Mutating a nanobody against a PilZ domain-containing protein

The surface covered by the nanobody was a stretch of beta strands and neighbouring loops on a PilZ domain-containing protein from Acidobacteriota, where exposed leucines and a methionine lay among acidic and basic side chains. All structures and outcomes here were computed by prediction, and none was checked by experiment.

Target sequence: MLVGNVILMGDRTSNDDSRGMSVRDRRFCIRYPFASDAVVLDLETGSRTEGVTSDLSMGGIFVCTSKPLPSNTRVRITLTRKDQKLDGLGMVRIVKPRIGMGIEFLDLEQPHYGVLRRWIEQLGKSR

Starting nanobody: DVQLQASGGGSVQAGGSLRLSCVASQNLDNAKFVGWYRQVPGSQRERVALIIGRSTLYAGSVEGRFTISRDNAKNSIYLQMNNLKPEDSAVYYCRAAYDGNYWGQGTQVTVSS

Folding the sequences together gives this model.
Amino acid sequence: MLVGNVILMGDRTSNDDSRGMSVRDRRFCIRYPFASDAVVLDLETGSRTEGVTSDLSMGGIFVCTSKPLPSNTRVRITLTRKDQKLDGLGMVRIVKPRIGMGIEFLDLEQPHYGVLRRWIEQLGKSR
Amino acid sequence: DVQLQASGGGSVQAGGSLRLSCVASQNLDNAKFVGWYRQVPGSQRERVALIIGRSTLYAGSVEGRFTISRDNAKNSIYLQMNNLKPEDSAVYYCRAAYDGNYWGQGTQVTVSS
Repeated sequence: MLVGNVILMGDRTSNDDSRGMSVRDRRFCIRYPFASDAVVLDLETGSRTEGVTSDLSMGGIFVCTSKPLPSNTRVRITLTRKDQKLDGLGMVRIVKPRIGMGIEFLDLEQPHYGVLRRWIEQLGKSR
Repeated sequence: DVQLQASGGGSVQAGGSLRLSCVASQNLDNAKFVGWYRQVPGSQRERVALIIGRSTLYAGSVEGRFTISRDNAKNSIYLQMNNLKPEDSAVYYCRAAYDGNYWGQGTQVTVSS
């Protein structure tokens, strides 16, 4: 079941490799040249986590970071790409330790939905 | 399925106060967030106030005048509106977000100058 329309790249995990993260897990962070900078503010603690996005949909994102937040954490997300900014509220749904976290969008105001739609269209074209 | 019943709207002169209430048909403890939105005819529904995690968030136009609260024992969400202005006139909707999004039926607030 997709929660909040988040596309989760980690669903197809490869087998263990003692050289660190699997090839599939690294695909979240390496295979998406169309990425934005992400700042994730934990709304309970006020702490900030920075990373880059590796997956983007109308329902959510995956943020690559070595310090993901716990599942169910409510967050404020600021995404920056070139000179455009997307700001919204989300919730951490999937945690991959030392790799990143999947965040469901909970609430975006209308101008930010327009930015998101344009980014997804650009991603589909520039593969 | 969650049902939300909003109440407390009415007519008031500018500078007055109103308190909106919203009763949910089930426990609010598991909601991802709760809040109040408002809508003027012909415009999109806009965020007014939210409780999300341990934080409260307010639209800039209402900060300092409105206070959101909730009472989980009564499955209720409140909006205390002080120093009301004519531009606060709208239909106010409560919202509870679980896996699905549930909205109250709306309660009209009319502020006359």

Residues are numbered sequentially along each chain, without an antibody numbering scheme. At the start, the binder's CDR1 lay against target Arg74, Met91, Glu104 and Leu106, while CDR2 covered target Leu43, Glu44 and Leu89. Binder Tyr37 and Arg47, in the framework, joined Arg95 of CDR3 around target Asp107. Each candidate was made from the running best, initially this nanobody, and compared with it.

Ser55Asp/Arg95Tyr was predicted to be severely damaging. Binder Ser55 had hydrogen-bonded to the backbone of target Leu43, and binder Arg95 had formed a salt bridge with target Asp107. The candidate could not be placed reliably. Removing a positive charge and adding a negative one may both have been unfavourable beside the target's acidic residues.

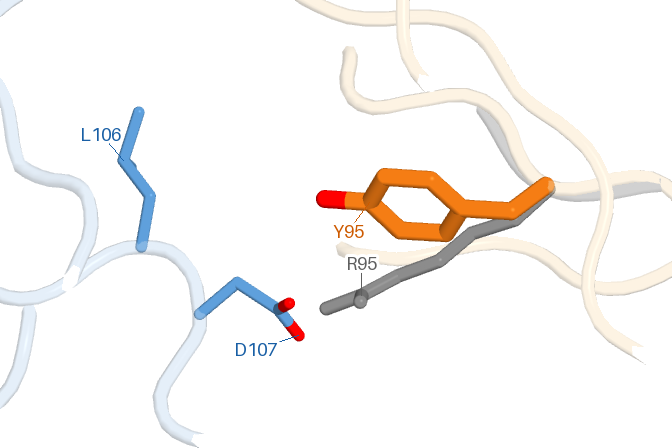
Arg95Tyr is laid onto the earlier pose, with the old side chain in gray, the new one in orange, and target Leu106 and Asp107 in blue. Dashes in these pictures mark polar contacts in a single prediction; the text follows the consensus of the predictions, so the two can differ.

With Lys32His/Leu57Thr, predicted binding was much weaker. Binder Lys32 had rested on target Met91 and Leu106 and paired with target Glu104, while binder Leu57 had leaned on target Leu89. No dependable pose emerged. Histidine, shorter and mostly uncharged, probably could not keep the salt bridge, and threonine offered less nonpolar surface than leucine.

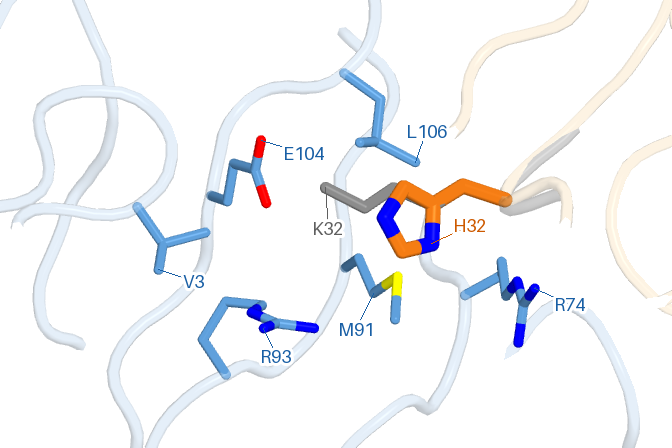
Lys32His is overlaid on the earlier pose near target Met91, Arg93, Glu104 and Leu106.

Lys32Asp/Ile52Val was far inferior by the score, and its placement was uncertain. Aspartate reversed the charge facing target Glu104. Valine shortened binder Ile52, which had nestled among target Leu43, Arg74 and Leu89. Charge repulsion, looser packing or both could have been responsible.

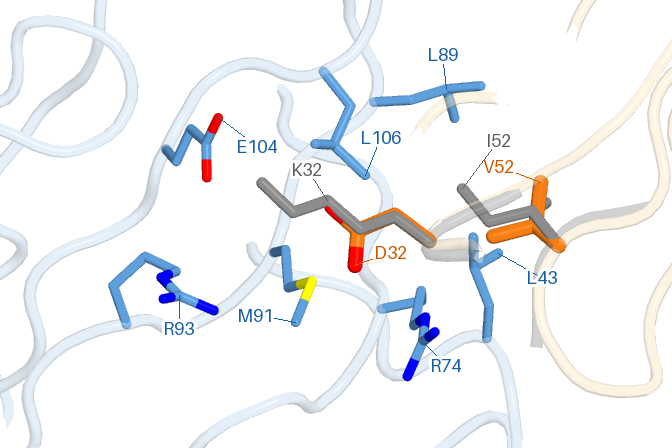
Lys32Asp/Ile52Val is set on the earlier pose with target Leu43, Arg74, Leu89 and Glu104.

Ile52Phe/Leu57Trp was predicted to diminish binding sharply. Both original CDR2 side chains had touched target Leu89, and the new contacts could not be trusted. Since the replacements were also hydrophobic, the likelier trouble was the size and shape of their rings.

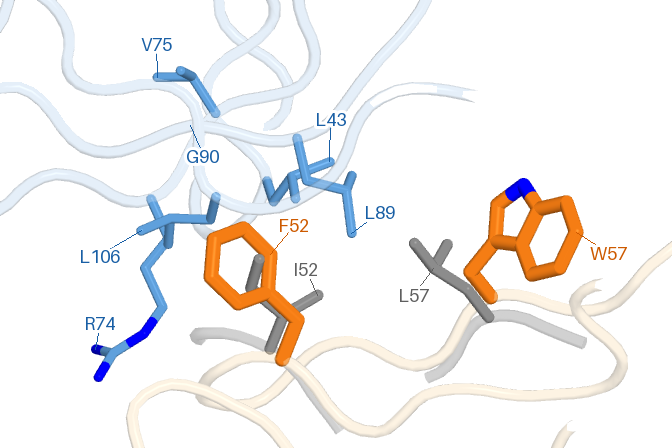
Ile52Phe/Leu57Trp is shown with target Leu43, Arg74, Leu89 and Leu106.

Ile52Leu/Leu57Asn was predicted to be strongly deleterious and gave no convincing complex. Leucine kept the volume of binder Ile52 but moved its branch point, while asparagine put a polar amide where the binder had met target Leu89. Either might have spoiled the fit to this nonpolar patch.

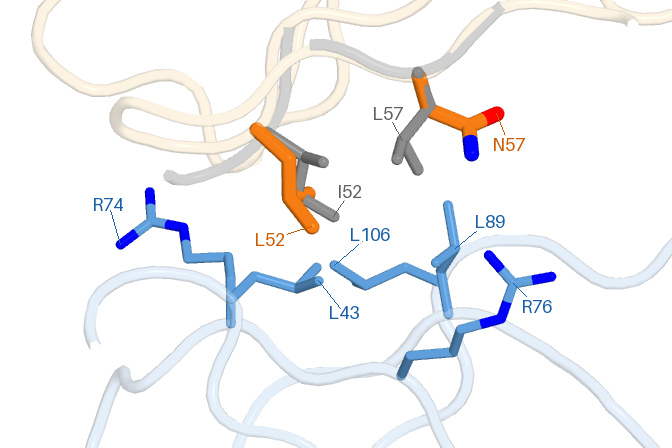
Ile52Leu/Leu57Asn is laid onto the earlier pose beside target Leu43, Arg74, Arg76 and Leu89.

For Lys32Arg/Ser55Asn, predicted binding was weaker. In a shifted pose, binder Arg32 kept the backbone hydrogen bond to target Arg74 and the salt bridge to target Glu104, but lost lysine's contact with target Leu106. Binder Asn55 retained the bond to the backbone of target Leu43 and also packed against that residue. With the polar links preserved, the lost packing or the shift itself may have been the cost.

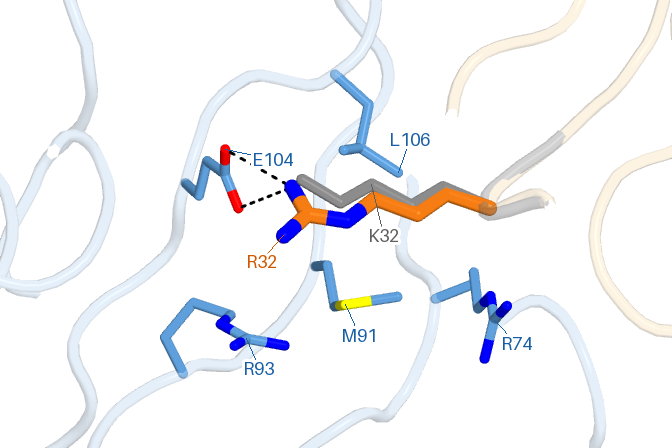
Lys32Arg appears with target Arg74, Met91, Glu104 and Leu106, the old binder laid onto the new pose.

Ser55Val/Leu57Asp was predicted to be highly damaging. Valine lacked the hydroxyl of the serine that had bonded to the backbone of target Leu43, and aspartate brought a charge to the position that had covered target Leu89. Without a credible pose, the contacts could not settle which mattered.

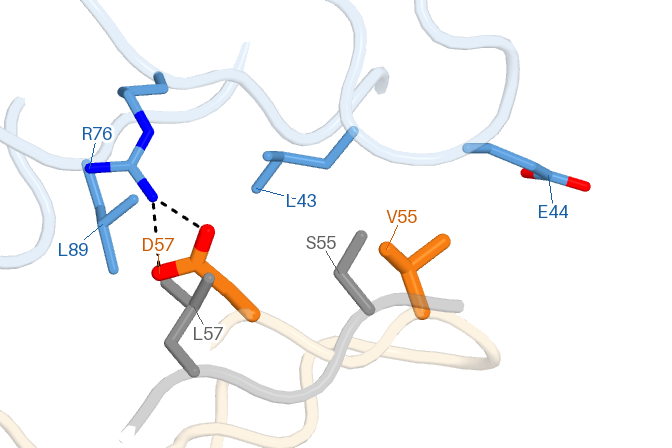
Ser55Val/Leu57Asp is shown near target Leu43, Glu44, Arg76 and Leu89.

Asp29Ser/Leu57Phe came out far inferior by the score, with its binding mode unresolved. Binder Asp29 had made no consistent contact with the target. Suspicion therefore fell on the rigid ring introduced opposite target Leu89, although an indirect effect on CDR1 remained possible.

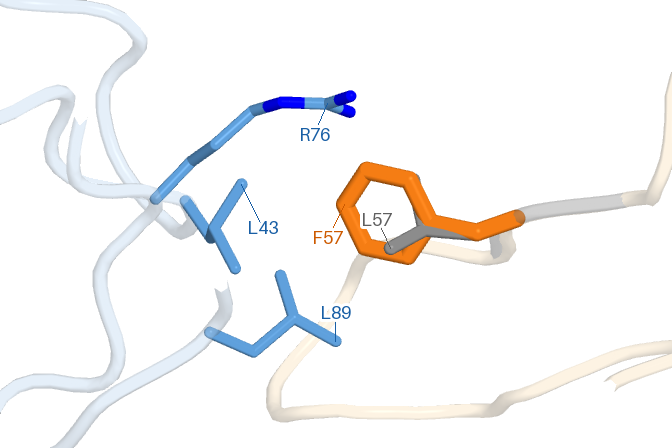
Leu57Phe is overlaid on the earlier pose with target Leu43, Arg76 and Leu89.

Predicted binding was much weaker with Ser55Tyr/Leu57Trp. Large aromatics replaced both the small hydrogen-bonding residue at target Leu43 and the leucine at target Leu89. No reliable arrangement was found, perhaps because CDR2 had become too bulky to settle against the target.

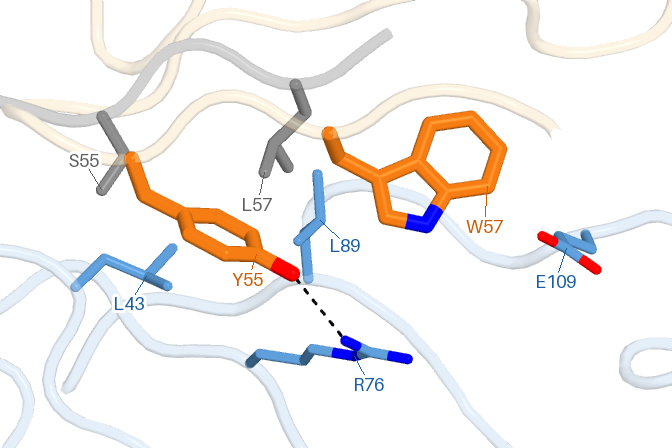
Ser55Tyr/Leu57Trp is drawn with target Leu43, Arg76, Leu89 and Glu109.

Lys32Glu/Leu57Asn was predicted to diminish binding greatly, and its pose was doubtful. Binder Lys32 had sat near the like charge of target Arg93, but glutamate would have exchanged that repulsion for another with target Glu104. Asparagine again removed the nonpolar partner of target Leu89.

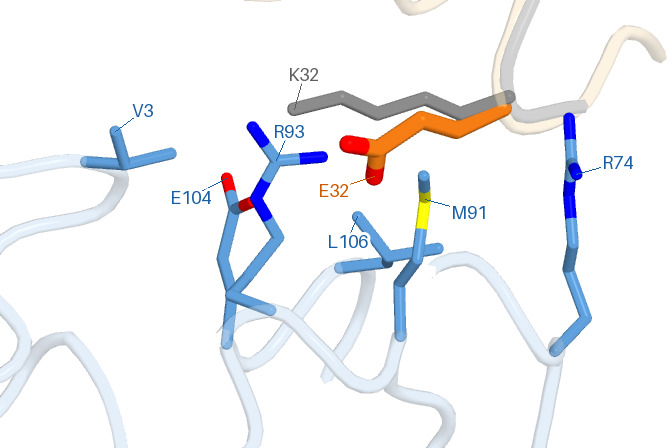
Lys32Glu is set on the earlier pose among target Met91, Arg93, Glu104 and Leu106.

Ile52Val/Ser55Gly was predicted to be severely deleterious. Binder Val52 still met target Leu43 and Arg74 but no longer reached target Leu89, and binder Gly55 only grazed target Leu43 and Glu44, without serine's hydrogen bond. Binder Leu57 also came off target Leu89. Binder Phe33 picked up contacts with target Leu89 and Asp107, which apparently did not make up for the loosened CDR2.

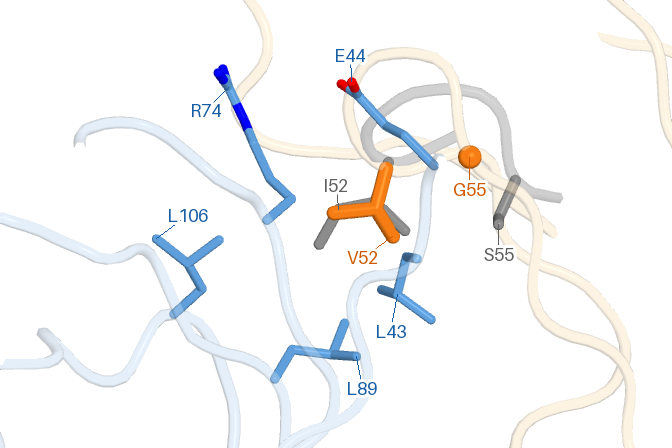
Ile52Val/Ser55Gly is shown with target Leu43, Glu44, Arg74 and Leu89.

By the score, Ser55Gly/Leu57Asp was far inferior. Glycine again gave up the hydrogen bond, while binder Asp57 left target Leu89 for target Leu43 and a salt bridge with target Arg76. The pose moved, bringing binder Phe33 onto target Asp107 and binder Leu50 onto target Leu89. Binder Lys32 drew away from target Arg93, but also lost its backbone bond to target Arg74 and its contact with target Met91. The new salt bridge seemed to come at the expense of the seating of CDR1.

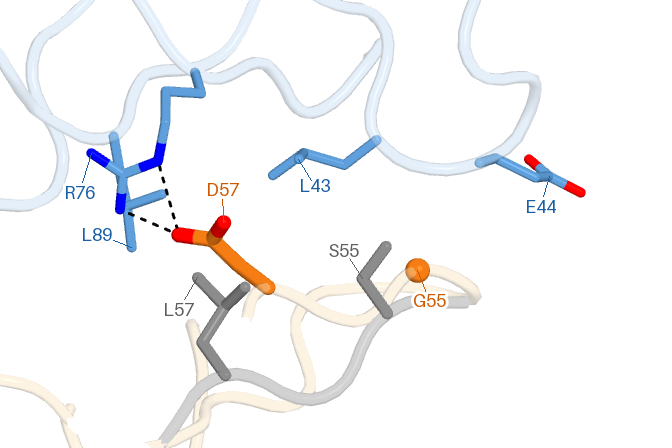
Ser55Gly/Leu57Asp appears beside target Leu43, Glu44, Arg76 and Leu89.

Ala31Phe/Arg54Thr was predicted to be very damaging and yielded no trustworthy placement. The backbone of binder Ala31 had hydrogen-bonded to target Arg74, and binder Arg54 had lain against target Glu44. A bulky ring might have displaced that backbone, while threonine withdrew a long, positive side chain from an acidic neighbour.

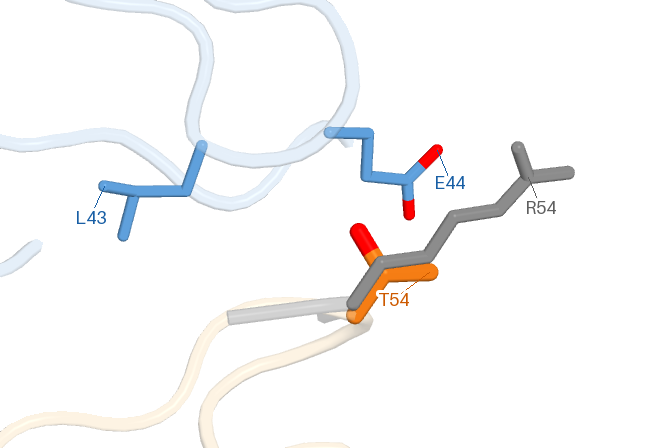
Arg54Thr is laid onto the earlier pose next to target Leu43 and Glu44.

With Ile52Phe/Gly53Asp, predicted binding was far weaker and the complex was poorly defined. Binder Ile52 had fitted against target Leu43, Arg74 and Leu89, and binder Gly53 had just brushed that arginine. Aspartate might in principle have paired with it, but added bulk or lost backbone flexibility probably outweighed any attraction.

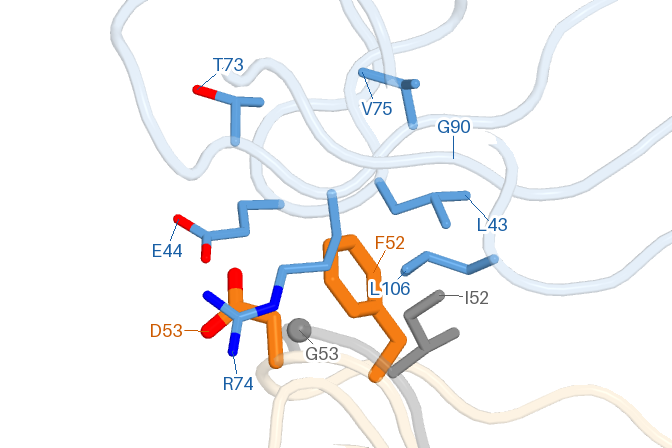
Ile52Phe/Gly53Asp is overlaid on the earlier pose with target Leu43, Glu44, Arg74 and Leu106.

Phe33Leu/Ser55Val was predicted to be beneficial and became the running best. Binder Leu33 kept phenylalanine's contact with target Leu106, and binder Val55 traded serine's hydrogen bond for packing against target Leu43 and Glu44. Binder Ile52 now reached target Leu106 too, and binder Arg95 hydrogen-bonded to that leucine's backbone. The smaller residue at position 33 may have let its neighbours close in, although neither mutation was tested alone. Valine's presence here suggested that aspartate had been the liability in Ser55Val/Leu57Asp.

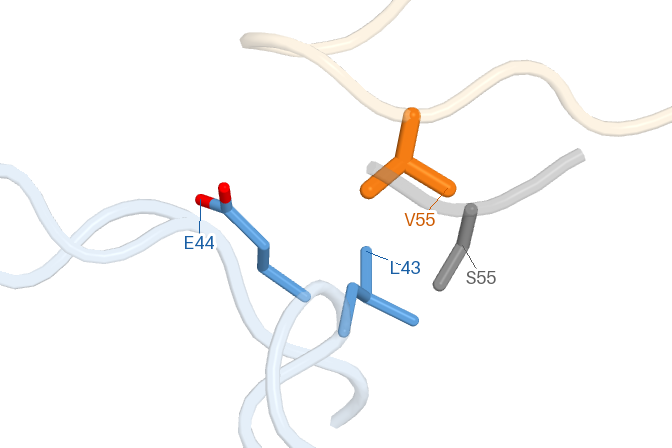
Ser55Val is shown with target Leu43 and Glu44.

Leu57Val/Asp99Leu was predicted to be neutral and was not carried forward. The pose shifted, and binder Val57 only skimmed target Leu89, where leucine had packed. Binder Leu99 made glancing contact with target Arg12 and Thr13, whereas aspartate had had no steady partner. A smaller aliphatic residue at position 57 thus appeared tolerable, at least in this pairing.

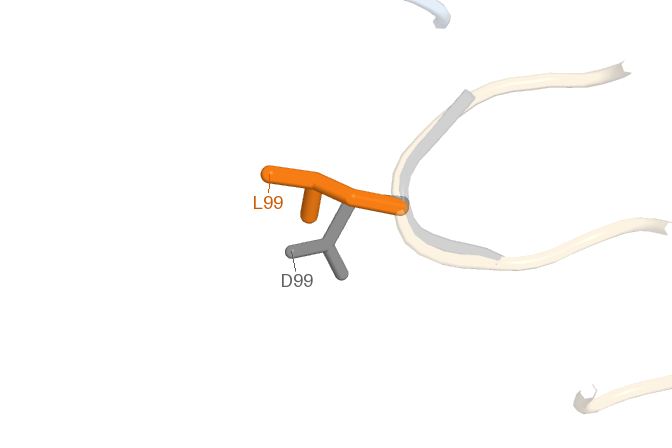
Asp99Leu is shown with the old binder laid onto the new pose and no target residue near enough to draw.

Lys32Asp/Val55Arg was predicted to diminish binding steeply. In an altered pose, binder Asp32 kept its links to target Arg74, Met91 and Leu106 but formed its salt bridge with target Arg93 instead of Glu104. Binder Arg55 touched target Leu43 and bonded to its backbone, losing valine's contact with target Glu44, and binder Ile52 slipped off target Leu106. Pairing with the target's arginine was therefore possible, but seemingly did not repay these losses.

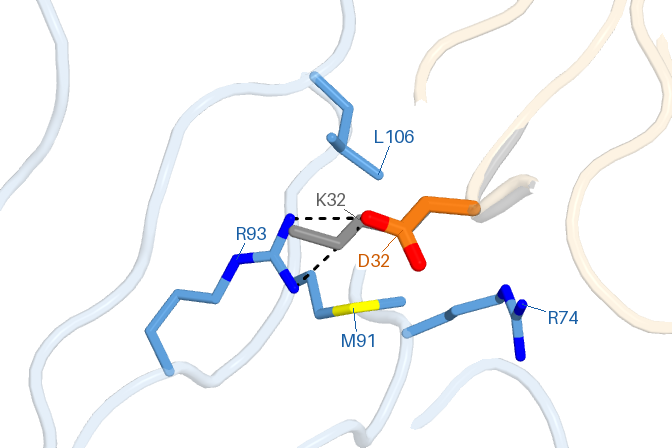
Lys32Asp appears with target Arg74, Met91, Arg93 and Leu106, the old binder overlaid on the new pose.

Leu57Ile/Ala97Leu was predicted to boost binding, and both mutations joined the running best. The pose shifted, with binder Ile57 maintaining the packing against target Leu89. In CDR3, binder Leu97 reached target Leu106, where alanine had made no lasting contact. Fuller burial of that target leucine was a plausible source of the gain, though isoleucine's shape may also have contributed.

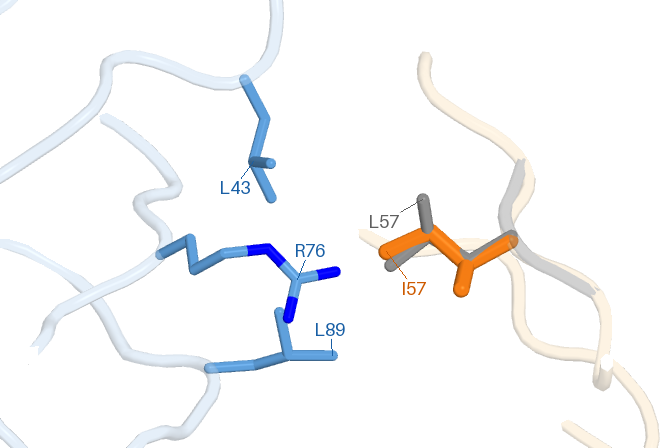
Leu57Ile is drawn with target Leu43, Arg76 and Leu89, the old binder laid onto the new pose.

Lys32Arg/Leu50Tyr was predicted to be strongly deleterious and was set aside. In the running best, binder Lys32 lay along target Met91, Glu104 and Leu106, and binder Leu50 rested against target Asp107. The candidate had no dependable pose. Both replacements were larger and may have crowded these sites, even though arginine preserved the charge.

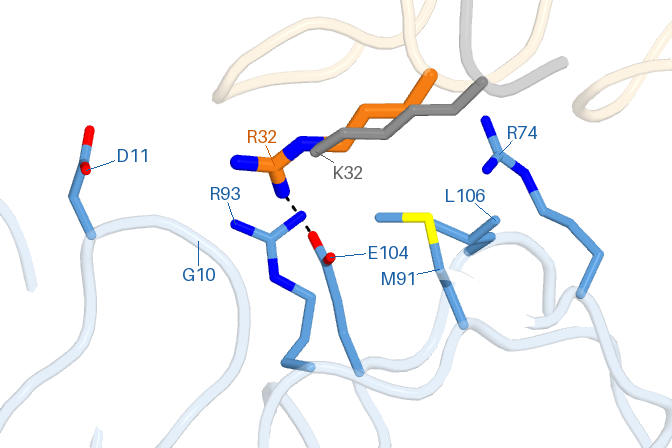
Lys32Arg is shown among target Arg74, Met91, Arg93, Glu104 and Leu106.

The best design overall carried Phe33Leu/Ser55Val/Leu57Ile/Ala97Leu. It was far superior to the starting nanobody by the score, and its interface was predicted with confidence.

Final nanobody: DVQLQASGGGSVQAGGSLRLSCVASQNLDNAKLVGWYRQVPGSQRERVALIIGRVTIYAGSVEGRFTISRDNAKNSIYLQMNNLKPEDSAVYYCRALYDGNYWGQGTQVTVSS

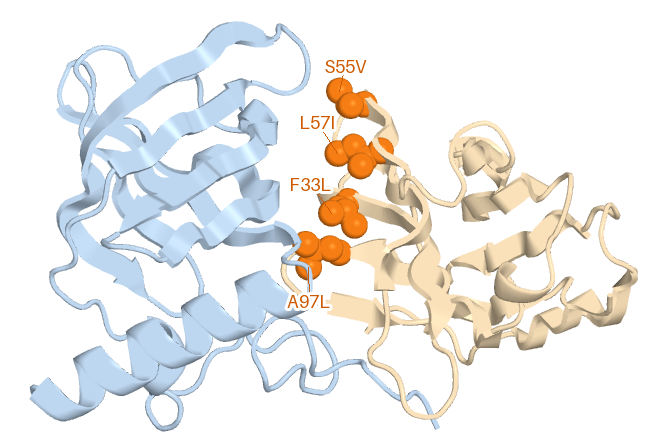
The whole final complex is shown with the target in pale blue, the binder in pale orange and the side chains that differ from the start as orange spheres.

On this target, the predictions favoured aliphatic side chains over the exposed leucines. Binder Leu33, Ile52 and Leu97 gathered on target Leu106, binder Ile52 and Ile57 covered target Leu89, and binder Val55 lay against target Leu43 and Glu44. Position 57 accommodated leucine, isoleucine or valine, whereas every candidate that replaced binder Ile52 fared far worse.

Around that patch, the favoured design kept complementary charges and hydrogen bonds. Binder Lys32 combined a salt bridge to target Glu104 with packing on target Met91 and Leu106, and no candidate that replaced it held its ground, even with arginine. Binder Tyr37, Arg47 and Arg95 engaged target Asp107, with Arg47 also pairing with target Glu109, although Tyr37 and Arg47 were never varied.

The predictions disfavoured candidates with aromatic rings at binder positions 50, 52, 55 or 57, a polar or acidic residue at 57, or glycine or a charge at 55. New salt bridges did not rescue candidates that lost established packing. Because mutations always came in pairs, these preferences are inferences, but together they pointed to a binder that keeps its positive charges opposite the target's acids and covers the target's leucines with valine, leucine and isoleucine.